Q: The target is histone H1-like protein Hc1 from Cytophagales, possibly a single domain of it: MQICVLKNNEMKKFEELKTLVSSLEEDMDKFYNKQNGAAGTRLRKAMQDMKNLAQEIRTEVQETKNKEA

The starting nanobody, numbered sequentially along its chain, is: QVQLVESGGGLVQPRGSLRLSCAASGFTDGINRVSWYRQAPGKEREMVSTIFMASGVTNYSDSVKGRFTISRDNAKNTVYLHMNSLKPEDTAVYYCNAVDKTSSPWGQGTQVTVSS

The two are predicted to dock like this:
């Protein structure tokens, strides 16, 4: 029953995070292997989205812990 | 405080197209992402599509991939959902949701009806 517990609304942000990571694969290659400066700019913007989403997850975890108290 | 207004819903025949709009007003500087959700009668609200505001990265549910496109016009503070090849199962109230640092406001919804 572990899978049922992990598939609810709490997993939505994790799936969104995986989407952002997957979107980076092409630009990682373009920037690091092909010296494409525009890909670097897109990478930085995607990292901004990941930073924001990570903060949302941190907040959600803290709020969940608070409800247990 | 951010306010969201959806528009563009209506009645359409199967295989038809519609374009939904989600217009944001108020303080919009901190919006991190915008999503479209939908809720059919008797069903739970489900995610349709998301756009991340810094990168422009998009995501789609499997049920709408290849038929729907989410896009944005930052100058108008508006996010669009372009829906093609509509099916009766797409019938629902469509909501937009914006997530910022402090809140996650919703619009009031716009009805999309795909009649057989």
């Amino acid at each position: 029953m572990q899978i049922c517990v992990l598939k609810n609304n709490e997993m939505k942000k994790f799936e969104e995070l995986k989407t952002l990571v997957s979107s980076l694969e092409e630009d990682m290659d373009k920037f690091y292997n092909k010296q494409n400066g525009a890909a670097g700019t897109r990478l930085r913007k995607a990292m901004q989205d990941m930073k924001n989403l990570a903060q949302e997850i941190r907040t959600e975890v803290q709020e969940t812990k608070n409800k247990e108290a | 405080q951010v306010q969201l207004v959806e528009s563009g819903g209506g009645l359409v025949q199967p295989r038809g197209s519609l374009r939904l709009s989600c217009a944001a007003s108020g303080f919009t500087d901190g919006i991190n992402r915008v999503s479209w959700y939908r809720q059919a009668p008797g069903k739970e609200r489900e995610m349709v599509s998301t756009i991340f505001m810094a990168s422009g990265v998009t995501n789609y549910s499997d049920s709408v991939k290849g038929r729907f496109t989410i896009s944005r016009d930052n100058a108008k503070n508006t996010v669009y959902l372009h829906m093609n090849s509509l099916k009766p199962e797409d019938t629902a109230v469509y909501y937009c949701n914006a997530v910022d640092k402090t809140s996650s406001p919703w619009g009031q919804g716009t009805q999309v009806t795909v009649s057989s």

Every structure and binding outcome here is computed, with nothing measured.

The first candidate is V99A, in CDR3, where the valine only grazes target E56. What happens?

A: Predicted binding is about the same, so the starting design remains the running best. Alanine grazes E56 too, which suggests that the valine's extra bulk contributes little.

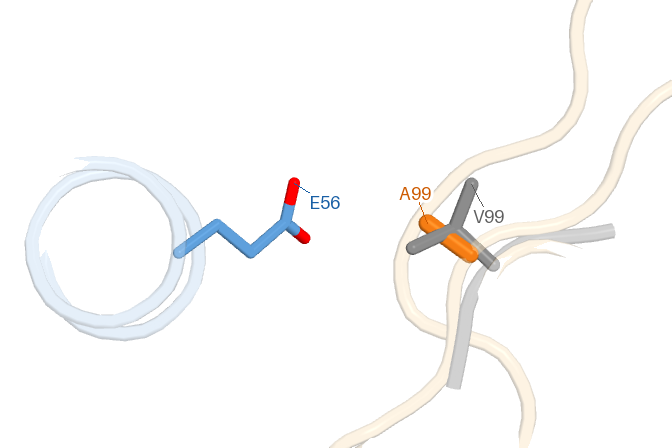
V99A beside target E56, with the old side chain gray, the new one orange and target residues blue. Only one of the repeated predictions is pictured each time, with dashes for its possible hydrogen bonds; the text follows the consensus of the predictions, so the two can differ.

Q: In CDR2, F52 rests against target E16, L20 and D49. What does F52Y do?

A: It is level by the score and is not kept. Tyrosine holds on to L20 and D49 but leaves E16, while binder R33 loses its packing with E16 and binder V57 with target S23. The added hydroxyl seems tolerated but brings no net gain.

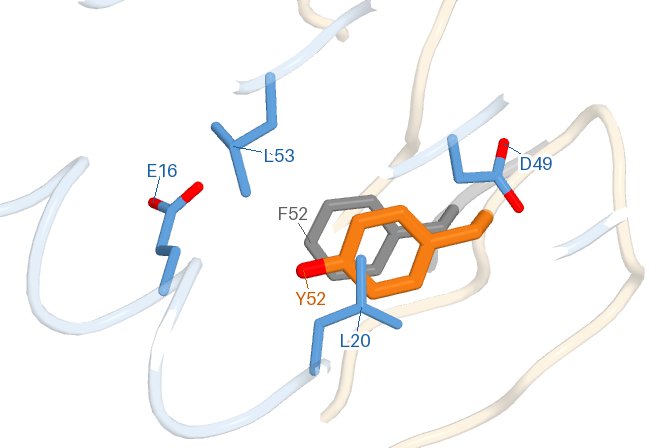
F52Y with target E16, L20, D49 and L53.

Q: N32, in CDR1, lies against target N52 and hydrogen-bonds to it. How does N32R fare?

A: It is predicted to strengthen binding and becomes the running best. Arginine still lies against N52 and forms a salt bridge with target E56. That charge pairing probably outweighs losing the hydrogen bond and the packing between binder A54 and target Q48.

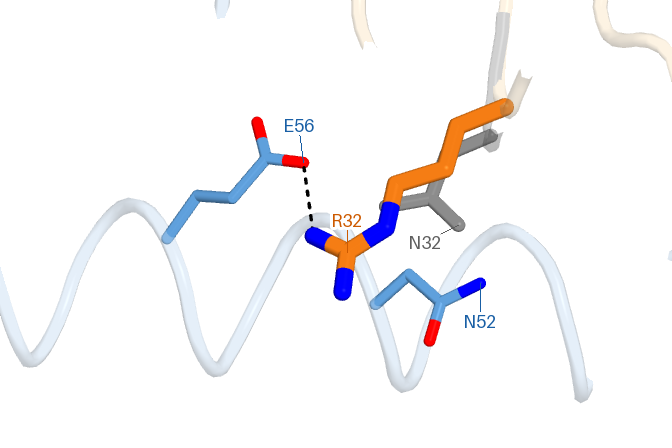
N32R with target N52 and E56.

Q: Its neighbor R33 forms salt bridges with target E16 and E56, though it sits near the like charge of target K12. What about R33S?

A: This is a poorer predicted binder, with no reliable placement on the target. Serine is short and neutral, so the likely cost is those salt bridges.

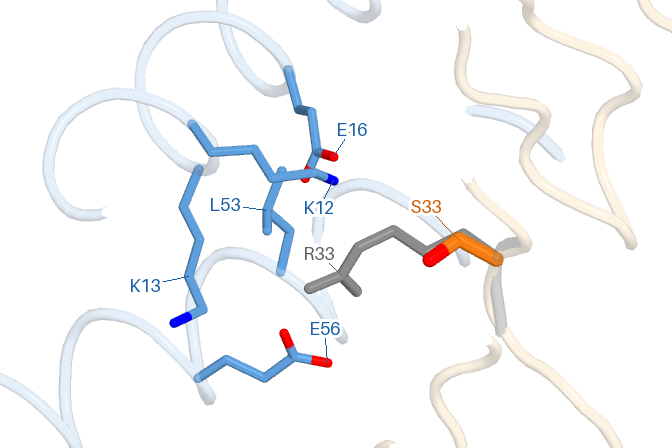
R33S laid onto the earlier pose, with target K12, K13, E16, L53 and E56.

Q: And R33E, which reverses the charge facing those glutamates?

A: It is far inferior by the score, and its pose is uncertain. Glutamate might suit target K12, but it would presumably be repelled by target E16 and E56.

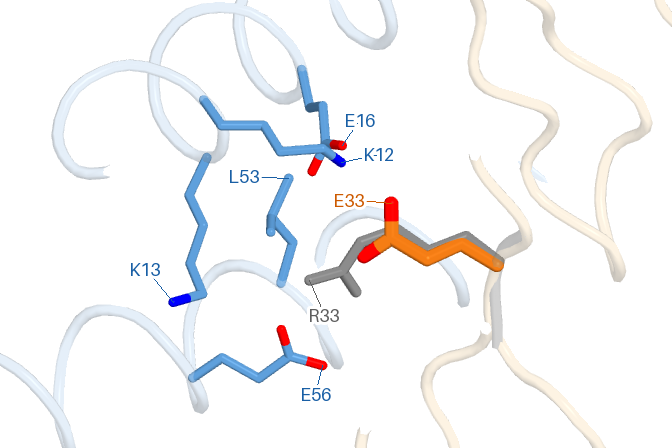
R33E laid onto the earlier pose, with target K12, K13, E16, L53 and E56.

Q: Next is S35T/S55N. S35, in CDR1, lightly touches target K12 and E16. S55, in CDR2, nestles against target K45 and A46 and hydrogen-bonds to target D49 through both side chain and backbone. What is the result?

A: The pair is predicted to diminish binding greatly, and no dependable complex emerges. Asparagine may be too large for the snug site of S55, but either change could be responsible.

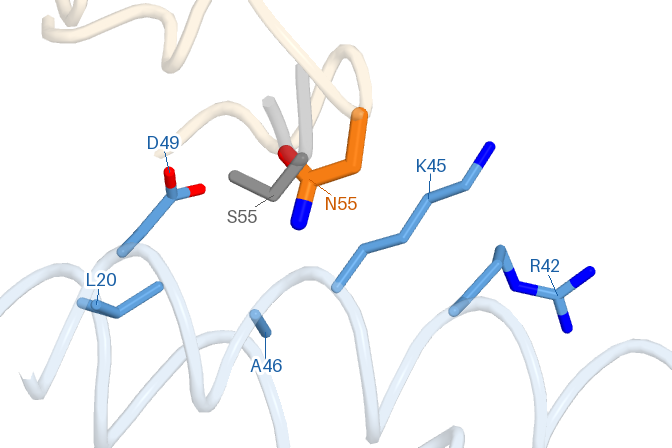
S55N with target L20, R42, K45, A46 and D49.

Q: What if F52S replaces the ring lying against target E16, L20 and D49?

A: That candidate badly underperforms in silico and has no trustworthy pose. Serine probably leaves a gap where the ring covered the nonpolar side chain of L20.

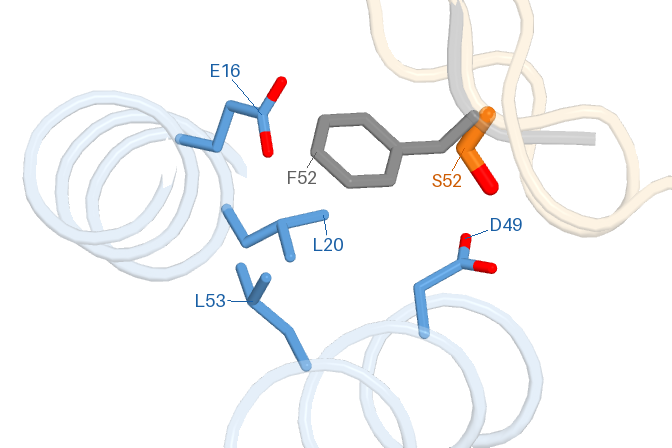
F52S laid onto the earlier pose, with target E16, L20, D49 and L53.

Q: R33I puts a branched, nonpolar residue in place of the arginine bridging target E16 and E56. How does it compare?

A: It is a much poorer predicted binder, and where it sits is unclear. Isoleucine offers bulk but no charge, which apparently cannot make up for the salt bridges.

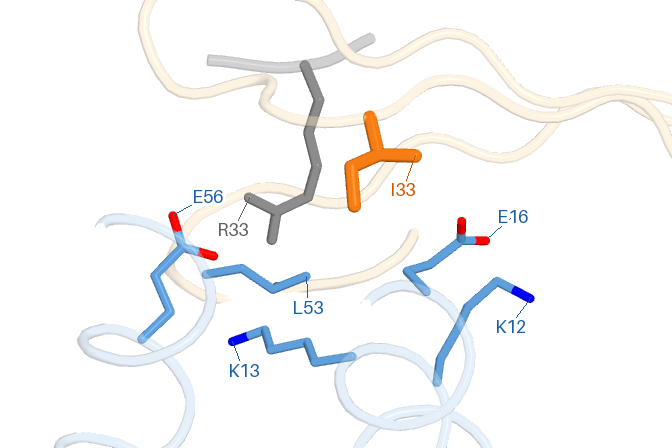
R33I with target K12, K13, E16, L53 and E56.

Q: What does S35P do, given the serine's light contact with target K12 and E16?

A: It is predicted to weaken binding, leaving the pose unresolved. Such faint contacts hardly explain that. Proline lacks a backbone NH and may disturb the nanobody's strand here.

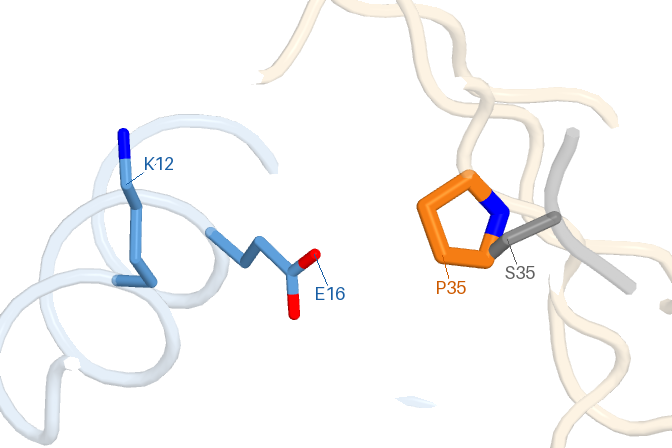
S35P with target K12 and E16.

Q: F52N/S55W changes both the ring against target L20 and the serine bonded to target D49. What comes of it?

A: By the score it is far inferior, with no convincing docked arrangement. Losing the ring and crowding the serine's site are both plausible causes, and this candidate cannot separate them.

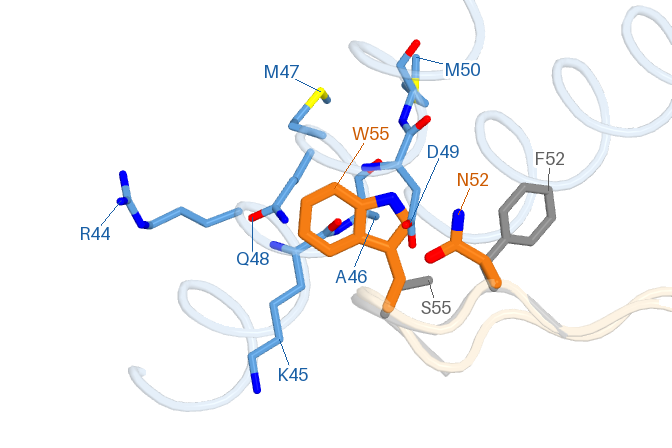
F52N/S55W laid onto the earlier pose, with target R44, K45, A46, M47, Q48, D49 and M50.

Q: F52 touches the acidic target residues E16 and D49 as well as L20. How does F52K do?

A: Predicted binding weakens sharply, and the binder finds no reliable position. Even with acids nearby, a flexible, charged chain seems a poor substitute for a broad ring over L20.

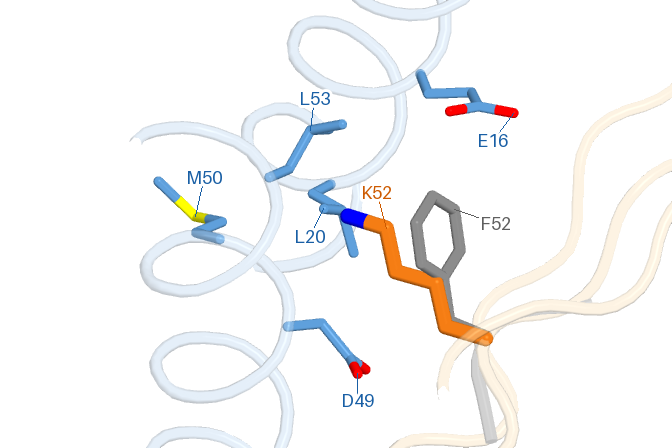
F52K laid onto the earlier pose, with target E16, L20, D49, M50 and L53.

Q: R33N offers a neutral amide in place of the salt bridges to target E16 and E56. What follows?

A: It underperforms by a wide margin in silico, again without a settled pose. Asparagine can hydrogen-bond, but it probably lacks the reach and charge this site calls for.

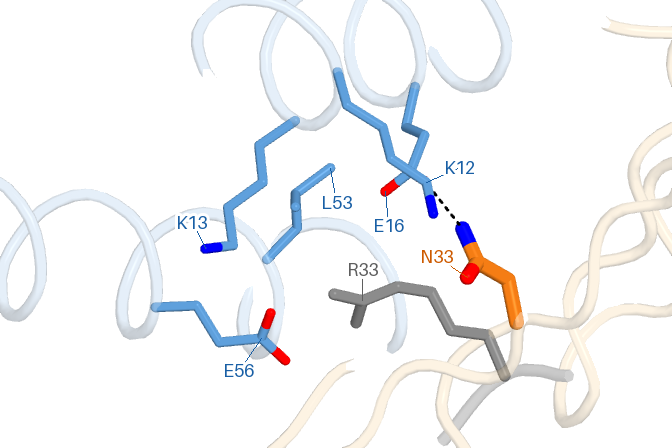
R33N with target K12, K13, E16, L53 and E56.

Q: T58, in CDR2, just brushes target T19. What about T58H?

A: It is superior by the score and joins N32R in the running best. Histidine also only brushes T19, though binder V57 now packs against that residue. The benefit may be indirect, as the histidine's own contacts do not explain it.

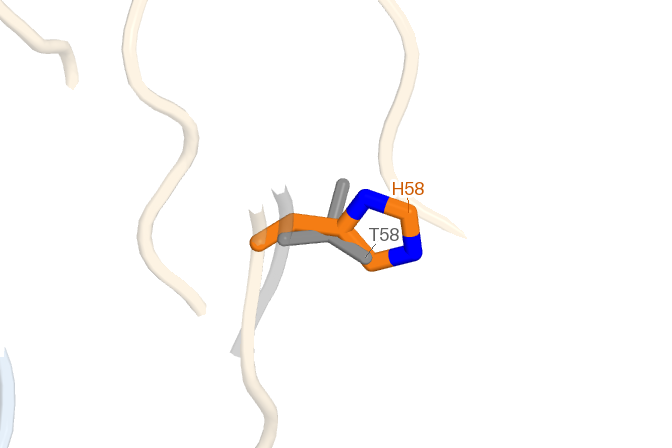
T58H, with no target residue close enough to be drawn.

Q: Now take F52W/A54N. F52 lies against target E16, L20 and D49, while A54, also in CDR2, has only slight contact with target K45 and D49. How does the pair fare?

A: It is predicted to boost binding, and both changes enter the running best. The pose shifts. W52 covers target L20, D49 and L53, and N54 hydrogen-bonds to target Q48 and the backbone of target K45. Binder N97 gains a hydrogen bond to target K12, and binder W106 settles against that lysine.

In exchange, binder S35 loses a hydrogen bond to K12, binder S55 its backbone bond to D49, and binder V57 its packing with target T19. Binder R33 also nears the like charge of target K13. The larger ring and the new polar bonds could both help, so neither change gets sole credit.

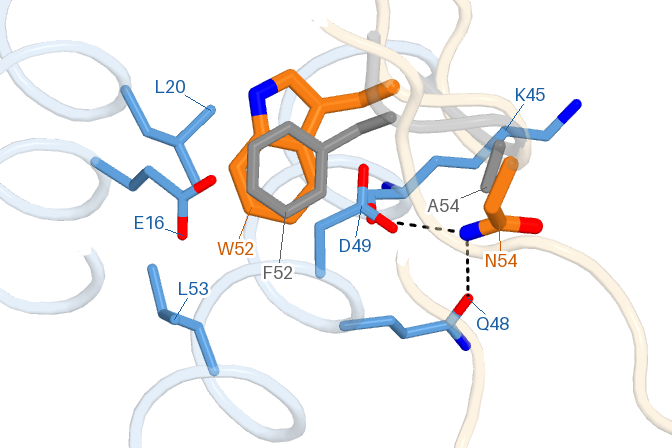
F52W/A54N with target E16, L20, K45, Q48, D49 and L53.

Q: R33 now lies against target E16 and bridges it and E56, close to target K12 and K13. What does R33P do?

A: It is inferior to the running best by the score. Proline touches E16 but forms no salt bridge. In a shifted pose, binder R32 pairs with E16, leaves target N52 and approaches K13. Binder T50 meets target T19, but binder Y37 loses K12 and binder W52 loses target D49. R32 appears to compensate only in part.

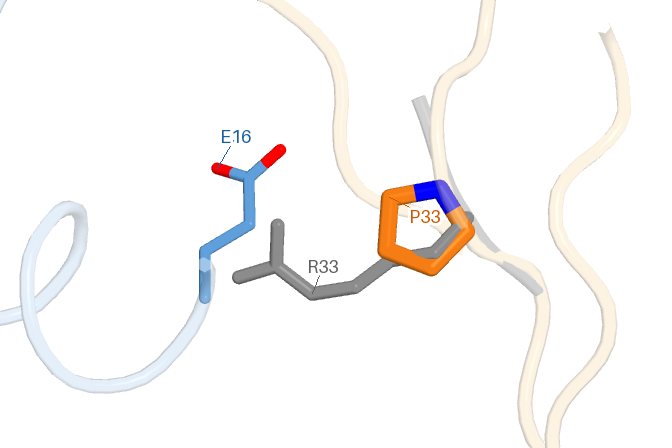
R33P with target E16, the old binder laid onto the new pose.

Q: And R33L, at that same position between target E16 and E56?

A: Leucine makes a poorer predicted binder too. It rests against E16, and the pose rearranges much as with proline, except that binder W52 loses target L53 instead of D49. Relief from the nearby lysines does not seem to repay the loss of the arginine's salt bridges.

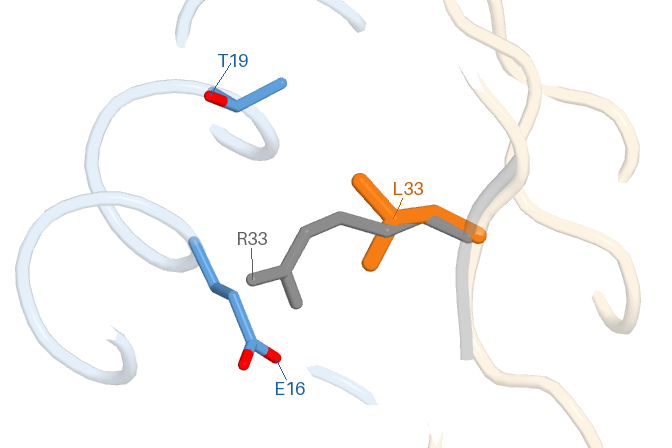
R33L with target E16 and T19, the old binder laid onto the new pose.

Q: V57, in CDR2, sits against target L20. What happens with V57L?

A: It underperforms in silico. Leucine only skims target L20, S23, L24 and A46, although binder S55 regains its backbone bond to target D49. The compact valine probably fits L20 more closely.

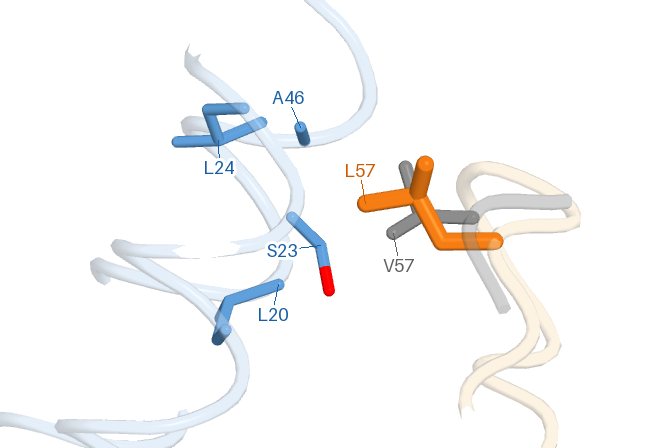
V57L with target L20, S23, L24 and A46.

Q: R32 lies along target N52 and pairs with target E56. How about R32L?

A: That change is predicted to weaken binding severely. Leucine makes only glancing contact with E56, and the hydrogen bond from binder N54 to target Q48 disappears. Binder R33 is no longer close to target K12, but the missing salt bridge likely matters more.

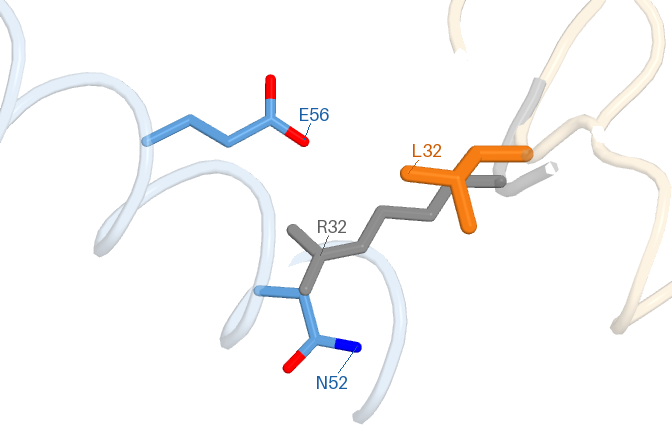
R32L with target N52 and E56.

Q: N97, in CDR3, hydrogen-bonds to target K12. What does N97L do?

A: It is predicted to diminish binding. Leucine keeps no lasting contact with the target, binder R33 is no longer near K12, and binder N54 loses its bonds to target K45 and Q48. The asparagine may help hold the whole pose, which a side chain unable to hydrogen-bond would not do.

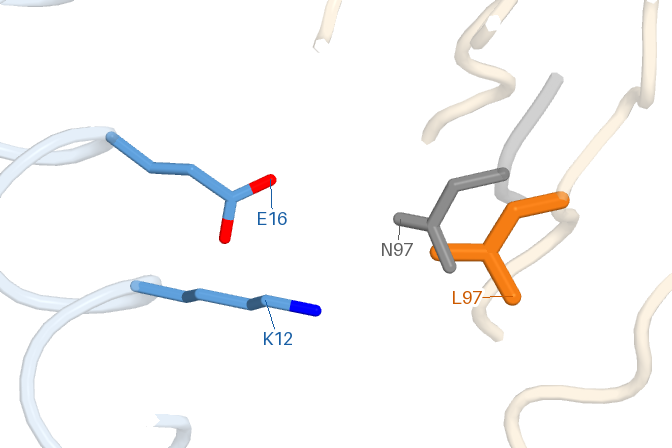
N97L with target K12 and E16.

Q: Which design is best overall?

A: It is the one carrying N32R/F52W/A54N/T58H, a far better predicted binder than the start, with moderate confidence in its modelled interface: QVQLVESGGGLVQPRGSLRLSCAASGFTDGIRRVSWYRQAPGKEREMVSTIWMNSGVHNYSDSVKGRFTISRDNAKNTVYLHMNSLKPEDTAVYYCNAVDKTSSPWGQGTQVTVSS

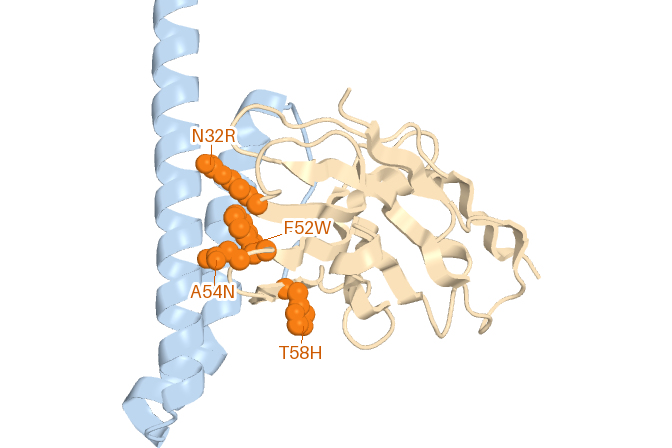
The whole final complex, with the target pale blue, the binder pale orange and side chains that differ from the start as orange spheres.

Q: What does this target want from a binder?

A: The predictions favor long, positive side chains facing the target's acidic patch, with binder R32 reaching E56 and binder R33 reaching E16 and E56. They favor an aromatic ring at binder position 52 over target L20, with a compact valine at 57 alongside.

Around that core, they favor modest polar residues: binder N54 for target K45 and Q48, binder S55 for target D49, and binder N97 for target K12. The evidence for W52, N54 and S55 comes only from paired changes, and histidine at 58 is favored for unclear reasons. The framework also meets the target's N-terminal loop, including backbone bonds from binder R45 to target L6 and binder M47 to target C4, but no candidate changes those residues.

The predictions argue against neutral or acidic replacements for R33, small polar residues or lysine at 52, proline at 35, and leucine at 32, 57 or 97.